User: The target is a bacterial Rieske domain-containing protein: MEPVVAQSELADGEMHACQVNGVDVLLCRVDGEYYAVADRCSHATQKLSVGRLRGHEVTCPLHGARFDVRDGRCLAAPASRPIKTFPVTLEGGKVNVTVTEEDKPARPQFGPLN

The starting antibody Fv, numbered sequentially along each chain, is: VH: QVQLKESGPGLVAPSQSLSITCTVSGFSLSHKGVNWVRQPPGKGLEWLGMIRHNGRTYYNSALKSRLSISKDNSKSQVFLKMNSLHTDDTARYYCARENMLLLDYWGQGTTLTVSS VL: DIQMTQSPASLSASVGETVTITCRASGNILIYLAWYQQKQGKSPQLLVYYADDLVDGVPSRFSGSGSGTQYSLKINSLQPEDFGSYYCQHSGNFPYTFGGGTKLEIK

In silico complex, binder last:
Amino acid sequence: MEPVVAQSELADGEMHACQVNGVDVLLCRVDGEYYAVADRCSHATQKLSVGRLRGHEVTCPLHGARFDVRDGRCLAAPASRPIKTFPVTLEGGKVNVTVTEEDKPARPQFGPLN
Amino acid sequence: QVQLKESGPGLVAPSQSLSITCTVSGFSLSHKGVNWVRQPPGKGLEWLGMIRHNGRTYYNSALKSRLSISKDNSKSQVFLKMNSLHTDDTARYYCARENMLLLDYWGQGTTLTVSS
Amino acid sequence: DIQMTQSPASLSASVGETVTITCRASGNILIYLAWYQQKQGKSPQLLVYYADDLVDGVPSRFSGSGSGTQYSLKINSLQPEDFGSYYCQHSGNFPYTFGGGTKLEIK
Repeated sequence: MEPVVAQSELADGEMHACQVNGVDVLLCRVDGEYYAVADRCSHATQKLSVGRLRGHEVTCPLHGARFDVRDGRCLAAPASRPIKTFPVTLEGGKVNVTVTEEDKPARPQFGPLN
Repeated sequence: QVQLKESGPGLVAPSQSLSITCTVSGFSLSHKGVNWVRQPPGKGLEWLGMIRHNGRTYYNSALKSRLSISKDNSKSQVFLKMNSLHTDDTARYYCARENMLLLDYWGQGTTLTVSS
Repeated sequence: DIQMTQSPASLSASVGETVTITCRASGNILIYLAWYQQKQGKSPQLLVYYADDLVDGVPSRFSGSGSGTQYSLKINSLQPEDFGSYYCQHSGNFPYTFGGGTKLEIK
């Protein structure tokens, strides 16, 4: 895990773009809770940090896809694959995000055979 | 390598409670969630609920009043509890890892029989 | 809650035939539909995800399609190892639900 910001630097409704373990990450704060998602729309190279956060929804400005920051799923048309989410922990007044090697975009794998 | 293994009591009387443990390895419960699914003999799959990496839970609407899912990250264990058992709860119970909204790895399941 | 109506419930087919299994969702699940294969006595295994993506190692004779409320799994040129049960499952919102299943048997 890597410290990303101090808790005091991000207010409810705000987003913070960063890079953790070589992955573009968007950190969001909603109702006192922190969420981390991939800072890429799932079918384009567009960064989500250029879009808007409303409630738990981040909107891709290029395609209009809307994602729930809690689990990465698309919420309405236009349909899109989900975006990755990452664990967030709070320690020492800092917000930490964990990005593992499995999370890196070059090697997505599912199931027992990959 | 990702593995999940369920363990439970095997046989329980009606009106009692079920407790099944899912022990996981090859991934962290602080990183990925776990779902519970059951299958009565000769019948289809029924989703029971899930627990996210952050501890938030969701349940099958028809069973919600009887279900509780919890976990212990340090022990790599997820717990399914079900109260007020009925013979219709006889089934094979599976835990499965959730990855990007998909149940990508499943345990072998454990059989629960509810019989008087 | 979104219910999945899967058909047919059982299907008898010969090796080499092409079969199609369908699932209809009672509400829009966008593309969040997965197909699981379960062979007799085994755990389910993820086969197709996000409506039309195949898990690595799944033969190309399998194909998924659909969006919104209508989804299909097609198996071209059935092989002996394809017989078993198939389930669709949505993850478009909570709760998740499975279709009733399709038992695919050799004729």

Expert: All structures and binding effects here are computed estimates, untested by experiment.

User: Would VH Arg56His + VH Leu103Met + VL Asn93Gly make a stronger or weaker predicted binder?

Expert: Neither, so the starting design remains the current lead. VH His56 in CDR-H2 picks up packing against target Glu33, but VH Arg97 loses its salt bridge to target Glu102, and the two may offset each other. The other changed positions contribute little contact before or after.

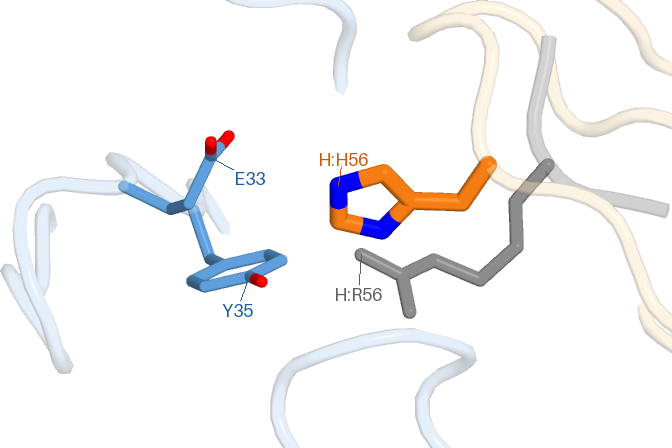
VH Arg56His with target Glu33 and Tyr35, showing the old side chain in gray, the new in orange and the target in blue. Only one of the repeated predictions is pictured each time, with dashes for its possible hydrogen bonds; the discussion ignores those that don't recur across predictions.

User: Is VH Met100Lys predicted to bind more tightly or loosely than the current lead?

Expert: About the same. This CDR-H3 residue trades packing against target Pro82 and Lys84 for a salt bridge to Glu102. The pose shifts, and VH Arg97 switches from target Glu102 to Asp103, so contacts seem redistributed without net gain.

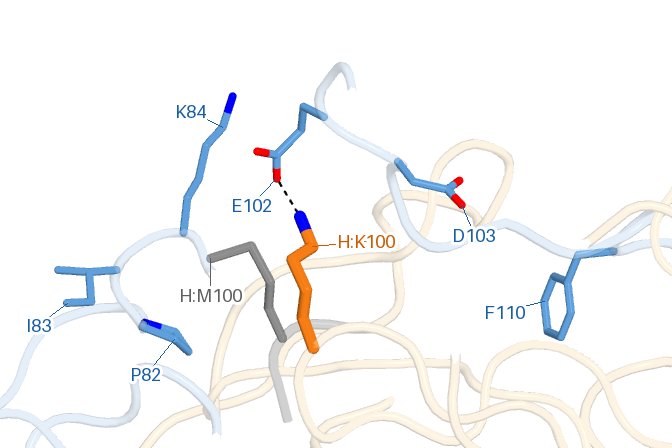
VH Met100Lys with target Pro82, Lys84 and Glu102.

User: Does VL Ile31Phe improve predicted binding?

Expert: No, it makes it far worse. Isoleucine in CDR-L1 rests against target Ser80 and Arg81, whereas phenylalanine leaves no reliable model of the complex. The rigid ring may fit this loop poorly.

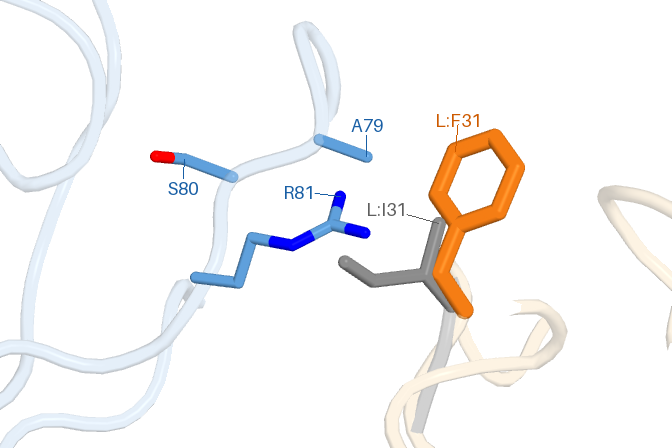
VL Ile31Phe laid onto the earlier pose, with target Ala79, Ser80 and Arg81.

User: Is VH His31Asn + VH His53Asn + VL Ile31Phe bad news for predicted binding?

Expert: Yes, it suffers badly, and the pose becomes uncertain. Both histidines lay against target Pro87, with VH His31 also touching Thr100 and hydrogen-bonding to Asp103. VL Ile31Phe was already damaging alone, so the asparagines cannot be judged.

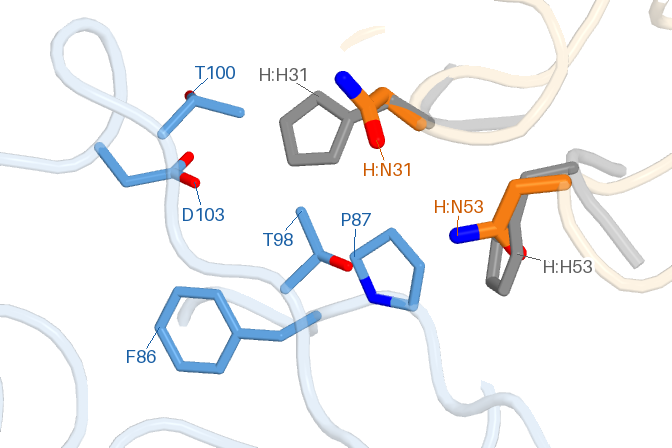
VH His31Asn + VH His53Asn with target Pro87, Thr100 and Asp103.

User: Can you tell me whether VL Ile31Leu + VL Tyr32Trp + VL Asp56Leu improves predicted affinity?

Expert: It drops sharply, with no dependable pose. VL Tyr32 packed against target Arg73, Cys74 and Pro82 and hydrogen-bonded to the Cys74 and Ser80 backbone, while VL Asp56 was peripheral. Reshaping two neighbors against this loop may spoil the fit.

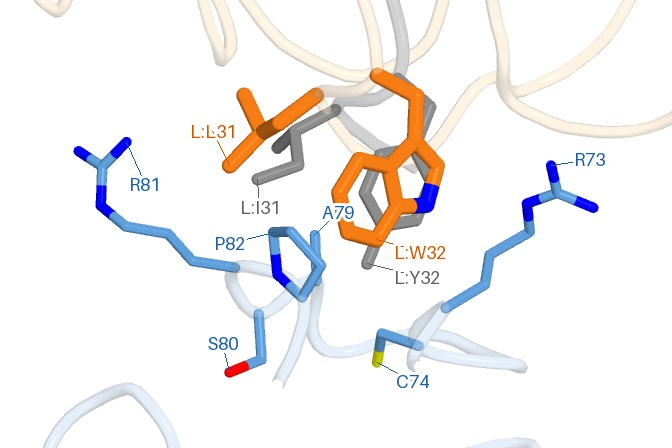
VL Tyr32Trp + VL Ile31Leu with target Arg73, Cys74, Ser80 and Pro82.

User: Would VH Ser30Gly + VL Tyr49Trp + VL Asn93Pro strengthen or weaken predicted binding?

Expert: Neither. Framework VL position 49 loses its packing against target Phe110, and VH contacts with Phe110 and Gly111 disappear too, suggesting the target's tail is dispensable. The other two positions only graze the target either way.

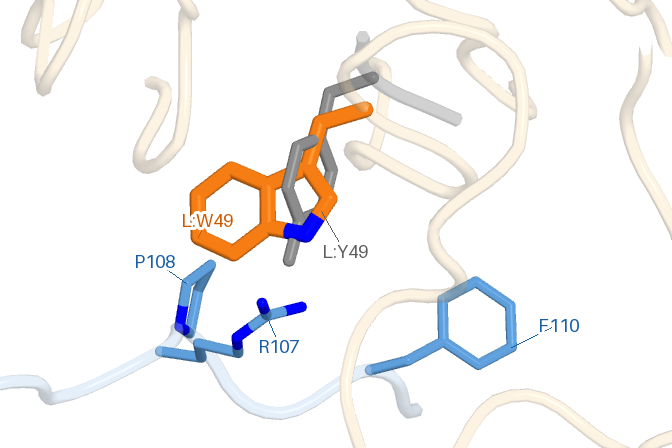
VL Tyr49Trp with target Arg107, Pro108 and Phe110.

User: Is VL Leu30Gln + VL Asp56Val + VL Asn93Asp a tighter or looser binder in the models?

Expert: Looser. VL Leu30 nestled against target Cys74, Ala76 and Ala79, which glutamine merely brushes. A polar amide probably suits that nonpolar patch less, though the change is not isolated. VL Val56 gains contact with target Gln109, while VH Tyr105 loses its hydrogen bond to Gly111.

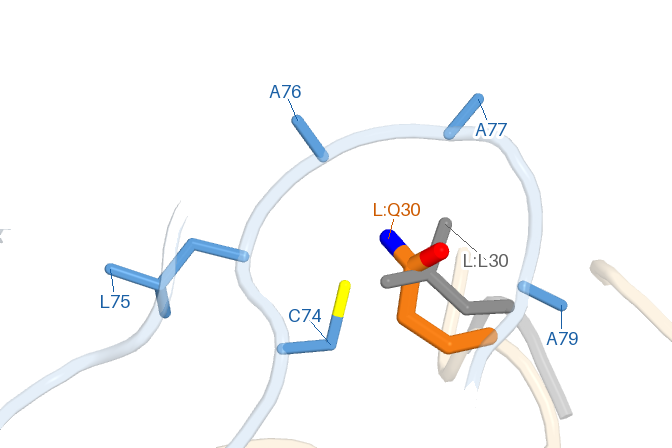
VL Leu30Gln with target Cys74, Ala76 and Ala79.

User: Does VH Leu101Ala + VL Leu30Phe + VL Asp56Phe improve computed binding?

Expert: No, it becomes far worse, and no convincing complex emerges. Alanine likely cannot replace the packing of VH Leu101 against target Arg73 and Pro82, and a ring at VL position 30 may crowd the alanine patch. Either could be responsible.

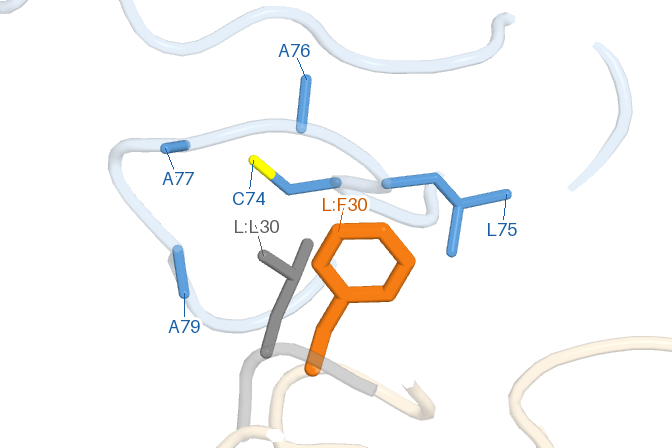
VL Leu30Phe with target Cys74, Ala76 and Ala79.

User: Is VH Tyr105Ser + VL Tyr49Trp + VL Gly92Leu expected to hurt binding?

Expert: Yes, predicted binding suffers. VH position 105 lets go of target Gly111 and the Phe110 packing vanishes, but similar losses were tolerated earlier. VL Leu92 keeps the backbone hydrogen bond to target Arg73, while VL Leu30 loses Cys74. No single cause stands out.

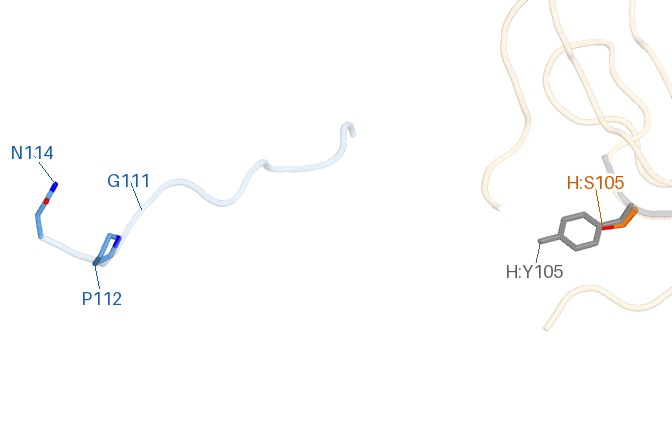
VH Tyr105Ser with target Gly111, Pro112 and Asn114.

User: What happens to predicted affinity with VL Leu30Met + VL Val55Phe + VL Ser91Trp?

Expert: It falls steeply, leaving the binding mode unresolved. VL Ser91 in CDR-L3 hydrogen-bonded to target Arg73 through its backbone, and tryptophan's bulk might disturb that arrangement. The replacement of VL Leu30 on the alanine patch could also matter.

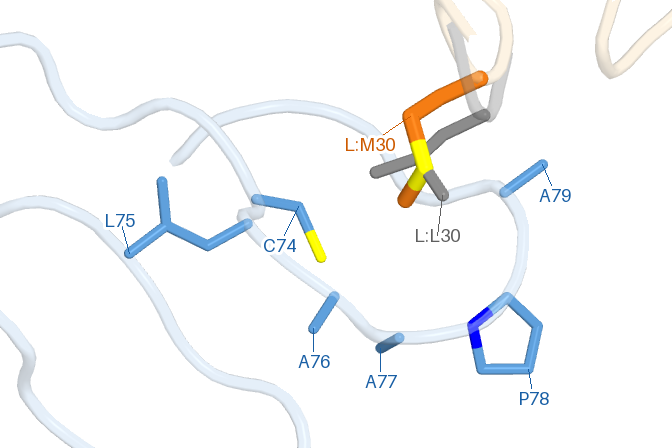
VL Leu30Met with target Cys74, Ala76 and Ala79.

User: Would VH His31Asp give a stronger or weaker predicted binder?

Expert: Weaker. This CDR-H1 histidine packed against target Pro87 and Thr100 and hydrogen-bonded to Asp103. Aspartate hardly reaches the first two and loses the bond, and contacts with the target's tail also go. A short, negative side chain seems ill suited beside an acidic partner.

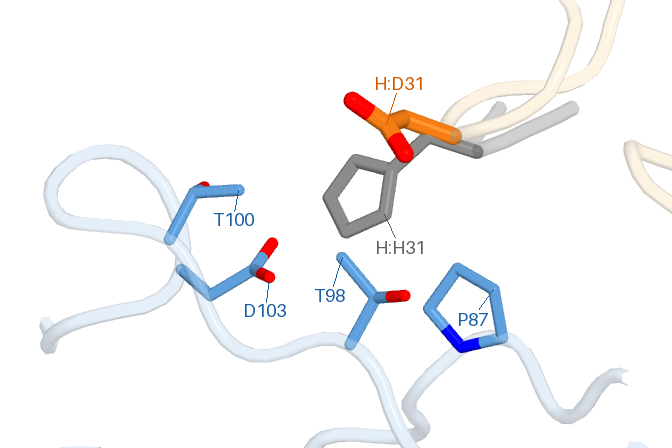
VH His31Asp with target Pro87, Thr100 and Asp103.

User: Does VL Tyr49His bind more tightly or loosely in the predictions?

Expert: More tightly, and it becomes the current lead. Tyrosine packed against target Phe110, whereas histidine only skims Arg81, and VH contacts with Phe110 and Gly111 are lost. These contacts do not explain the gain, since tryptophan variants also released the tail without improving.

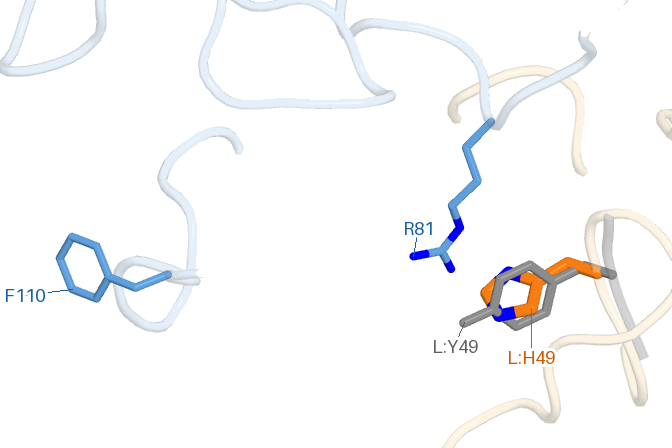
VL Tyr49His with target Arg81 and Phe110.

User: Does VH Arg97Pro + VL Tyr32Phe + VL Gly92Leu improve modeled binding?

Expert: No, it is far worse, with no trustworthy pose. Proline cannot form the salt bridge from VH Arg97 to target Glu102 and may distort CDR-H3. Phenylalanine lacks tyrosine's hydroxyl, and leucine restricts the backbone that binds target Arg73. Their effects cannot be separated.

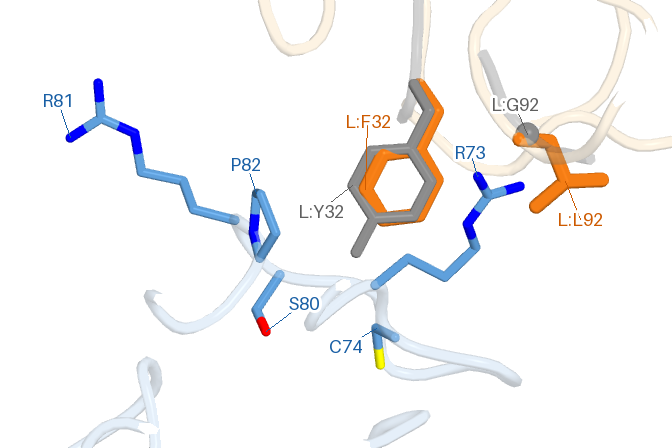
VL Tyr32Phe + VL Gly92Leu laid onto the earlier pose, with target Arg73, Cys74 and Ser80.

User: Is VH Arg52Lys + VH Met100Leu + VL Gly92Asn bad news for computed binding?

Expert: Yes, it weakens. VH position 52 loses its salt bridge to target Asp71, and VH Leu100 keeps target Lys84 but loses Pro82. VL Asn92 retains the backbone bond to target Arg73. The two losses may contribute, though neither is isolated.

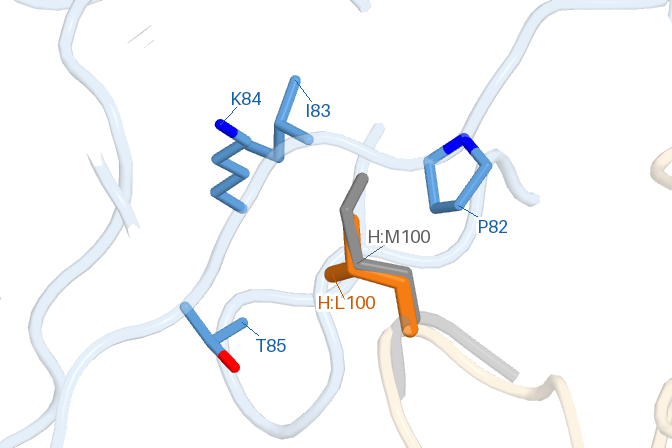
VH Met100Leu with target Pro82 and Lys84.

User: Could you tell me whether VH Asn99His + VH Leu101Gly + VL Leu30Ile improves predicted affinity?

Expert: It drops greatly, and the complex cannot be modeled with confidence. VH Asn99 made little contact, but both leucines packed against the target loop. Glycine removes the side chain facing target Arg73 and Pro82, and isoleucine's branching may fit the alanine patch poorly.

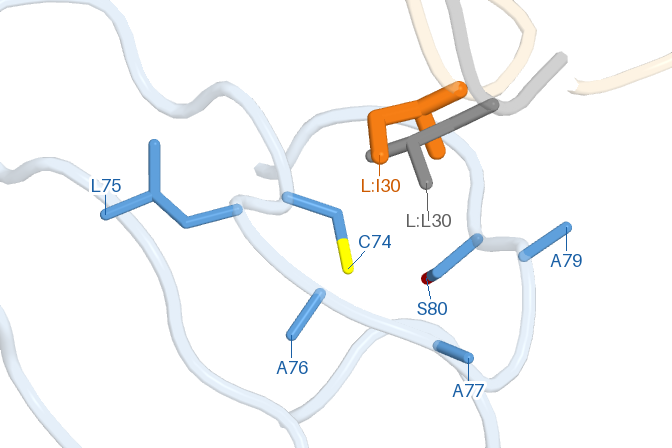
VL Leu30Ile with target Cys74, Leu75, Ala76 and Ala79.

User: Would VH His31Asn + VL Ile31Val + VL Tyr32Phe be predicted stronger or weaker?

Expert: Much weaker, without a credible pose. Each change trims a contacting residue: VH His31 at target Pro87, VL Ile31 at Ala79 and Ser80, and VL Tyr32 at Cys74 and Ser80. Small losses may add up.

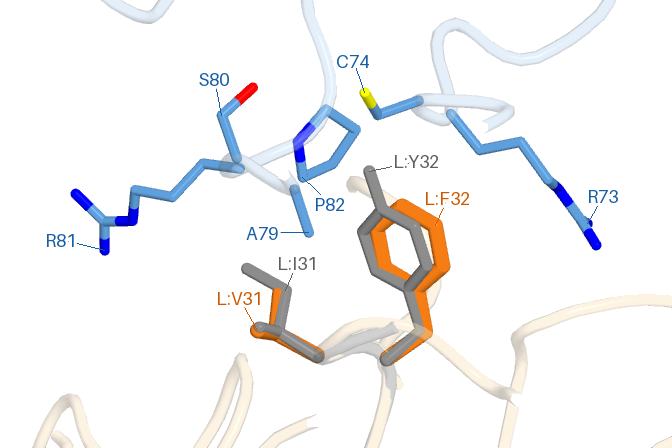
VL Tyr32Phe + VL Ile31Val laid onto the earlier pose, with target Cys74, Ala79 and Ser80.

User: Is VH Asn99Tyr + VL Asn93Ser + VL Phe94Glu a tighter or looser predicted binder?

Expert: Tighter, so this step gives the current lead. Two marginal positions gain polar contacts that plausibly help: VH Tyr99 hydrogen-bonds to target Asp103, and VL Glu94 forms a salt bridge with Arg73, despite nearby acidic Asp71. VL Ser93 stays peripheral. VH Lys32 switches from target Asp103 to Glu102, and VH Arg52 loses its bridge to Asp71.

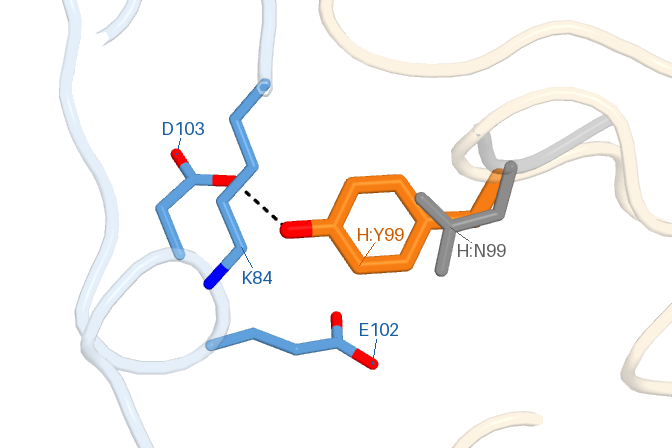
VH Asn99Tyr with target Lys84, Glu102 and Asp103.

User: Does VL Tyr32Met + VL Asp52Glu + VL Asp53Tyr improve predicted binding?

Expert: Yes, and all three carry forward. VL Met32 keeps packing against target Pro82 but gives up Arg73 and both hydrogen bonds to the target backbone. VL Tyr53 replaces a salt bridge to target Arg81 with packing, while VL position 52 still has no stable contact. An aromatic ring can lie favorably along arginine, but the gain belongs to the combination.

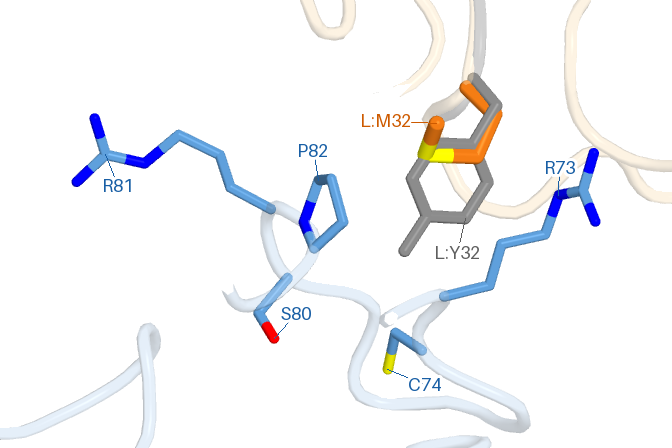
VL Tyr32Met with target Arg73, Cys74, Ser80 and Pro82.

User: Which design is best overall?

Expert: This last one, with a confidently modeled interface and far better predicted binding than the start. It carries VH Asn99Tyr + VL Tyr32Met + VL Tyr49His + VL Asp52Glu + VL Asp53Tyr + VL Asn93Ser + VL Phe94Glu.

Its sequence is: VH: QVQLKESGPGLVAPSQSLSITCTVSGFSLSHKGVNWVRQPPGKGLEWLGMIRHNGRTYYNSALKSRLSISKDNSKSQVFLKMNSLHTDDTARYYCAREYMLLLDYWGQGTTLTVSS VL: DIQMTQSPASLSASVGETVTITCRASGNILIMLAWYQQKQGKSPQLLVHYAEYLVDGVPSRFSGSGSGTQYSLKINSLQPEDFGSYYCQHSGSEPYTFGGGTKLEIK

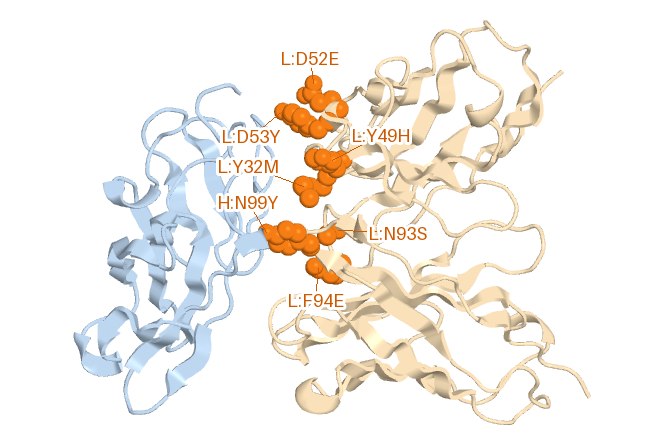
The final complex, with the target in pale blue, the binder in pale orange and changed side chains as orange spheres.

User: What does this target want from a binder?

Expert: The predictions favor nonpolar packing along the target loop from Arg73 to Lys84, using VL Leu30, VL Ile31, VL Met32, VH Met100 and VH Leu101, with VL Tyr50 and VL Tyr53 against target Arg81. Target Arg73 takes backbone hydrogen bonds from VL Ser91 and VL Gly92, plus an acid at VL position 94.

The target's helical Glu102 and Asp103 suit positive charges and hydrogen-bond donors, here VH Lys32, VH Arg97 and VH Tyr99, while VH His31 and VH His53 cover target Pro87. Histidine is favored at VL position 49, and contact with the target's tail appears optional.

The clearest changes to avoid are VL Ile31Phe and VH His31Asp. Replacing VL Leu30 or VL Gly92, or shrinking VH Leu101, also always accompanied poorer predictions, though only in combination with other changes.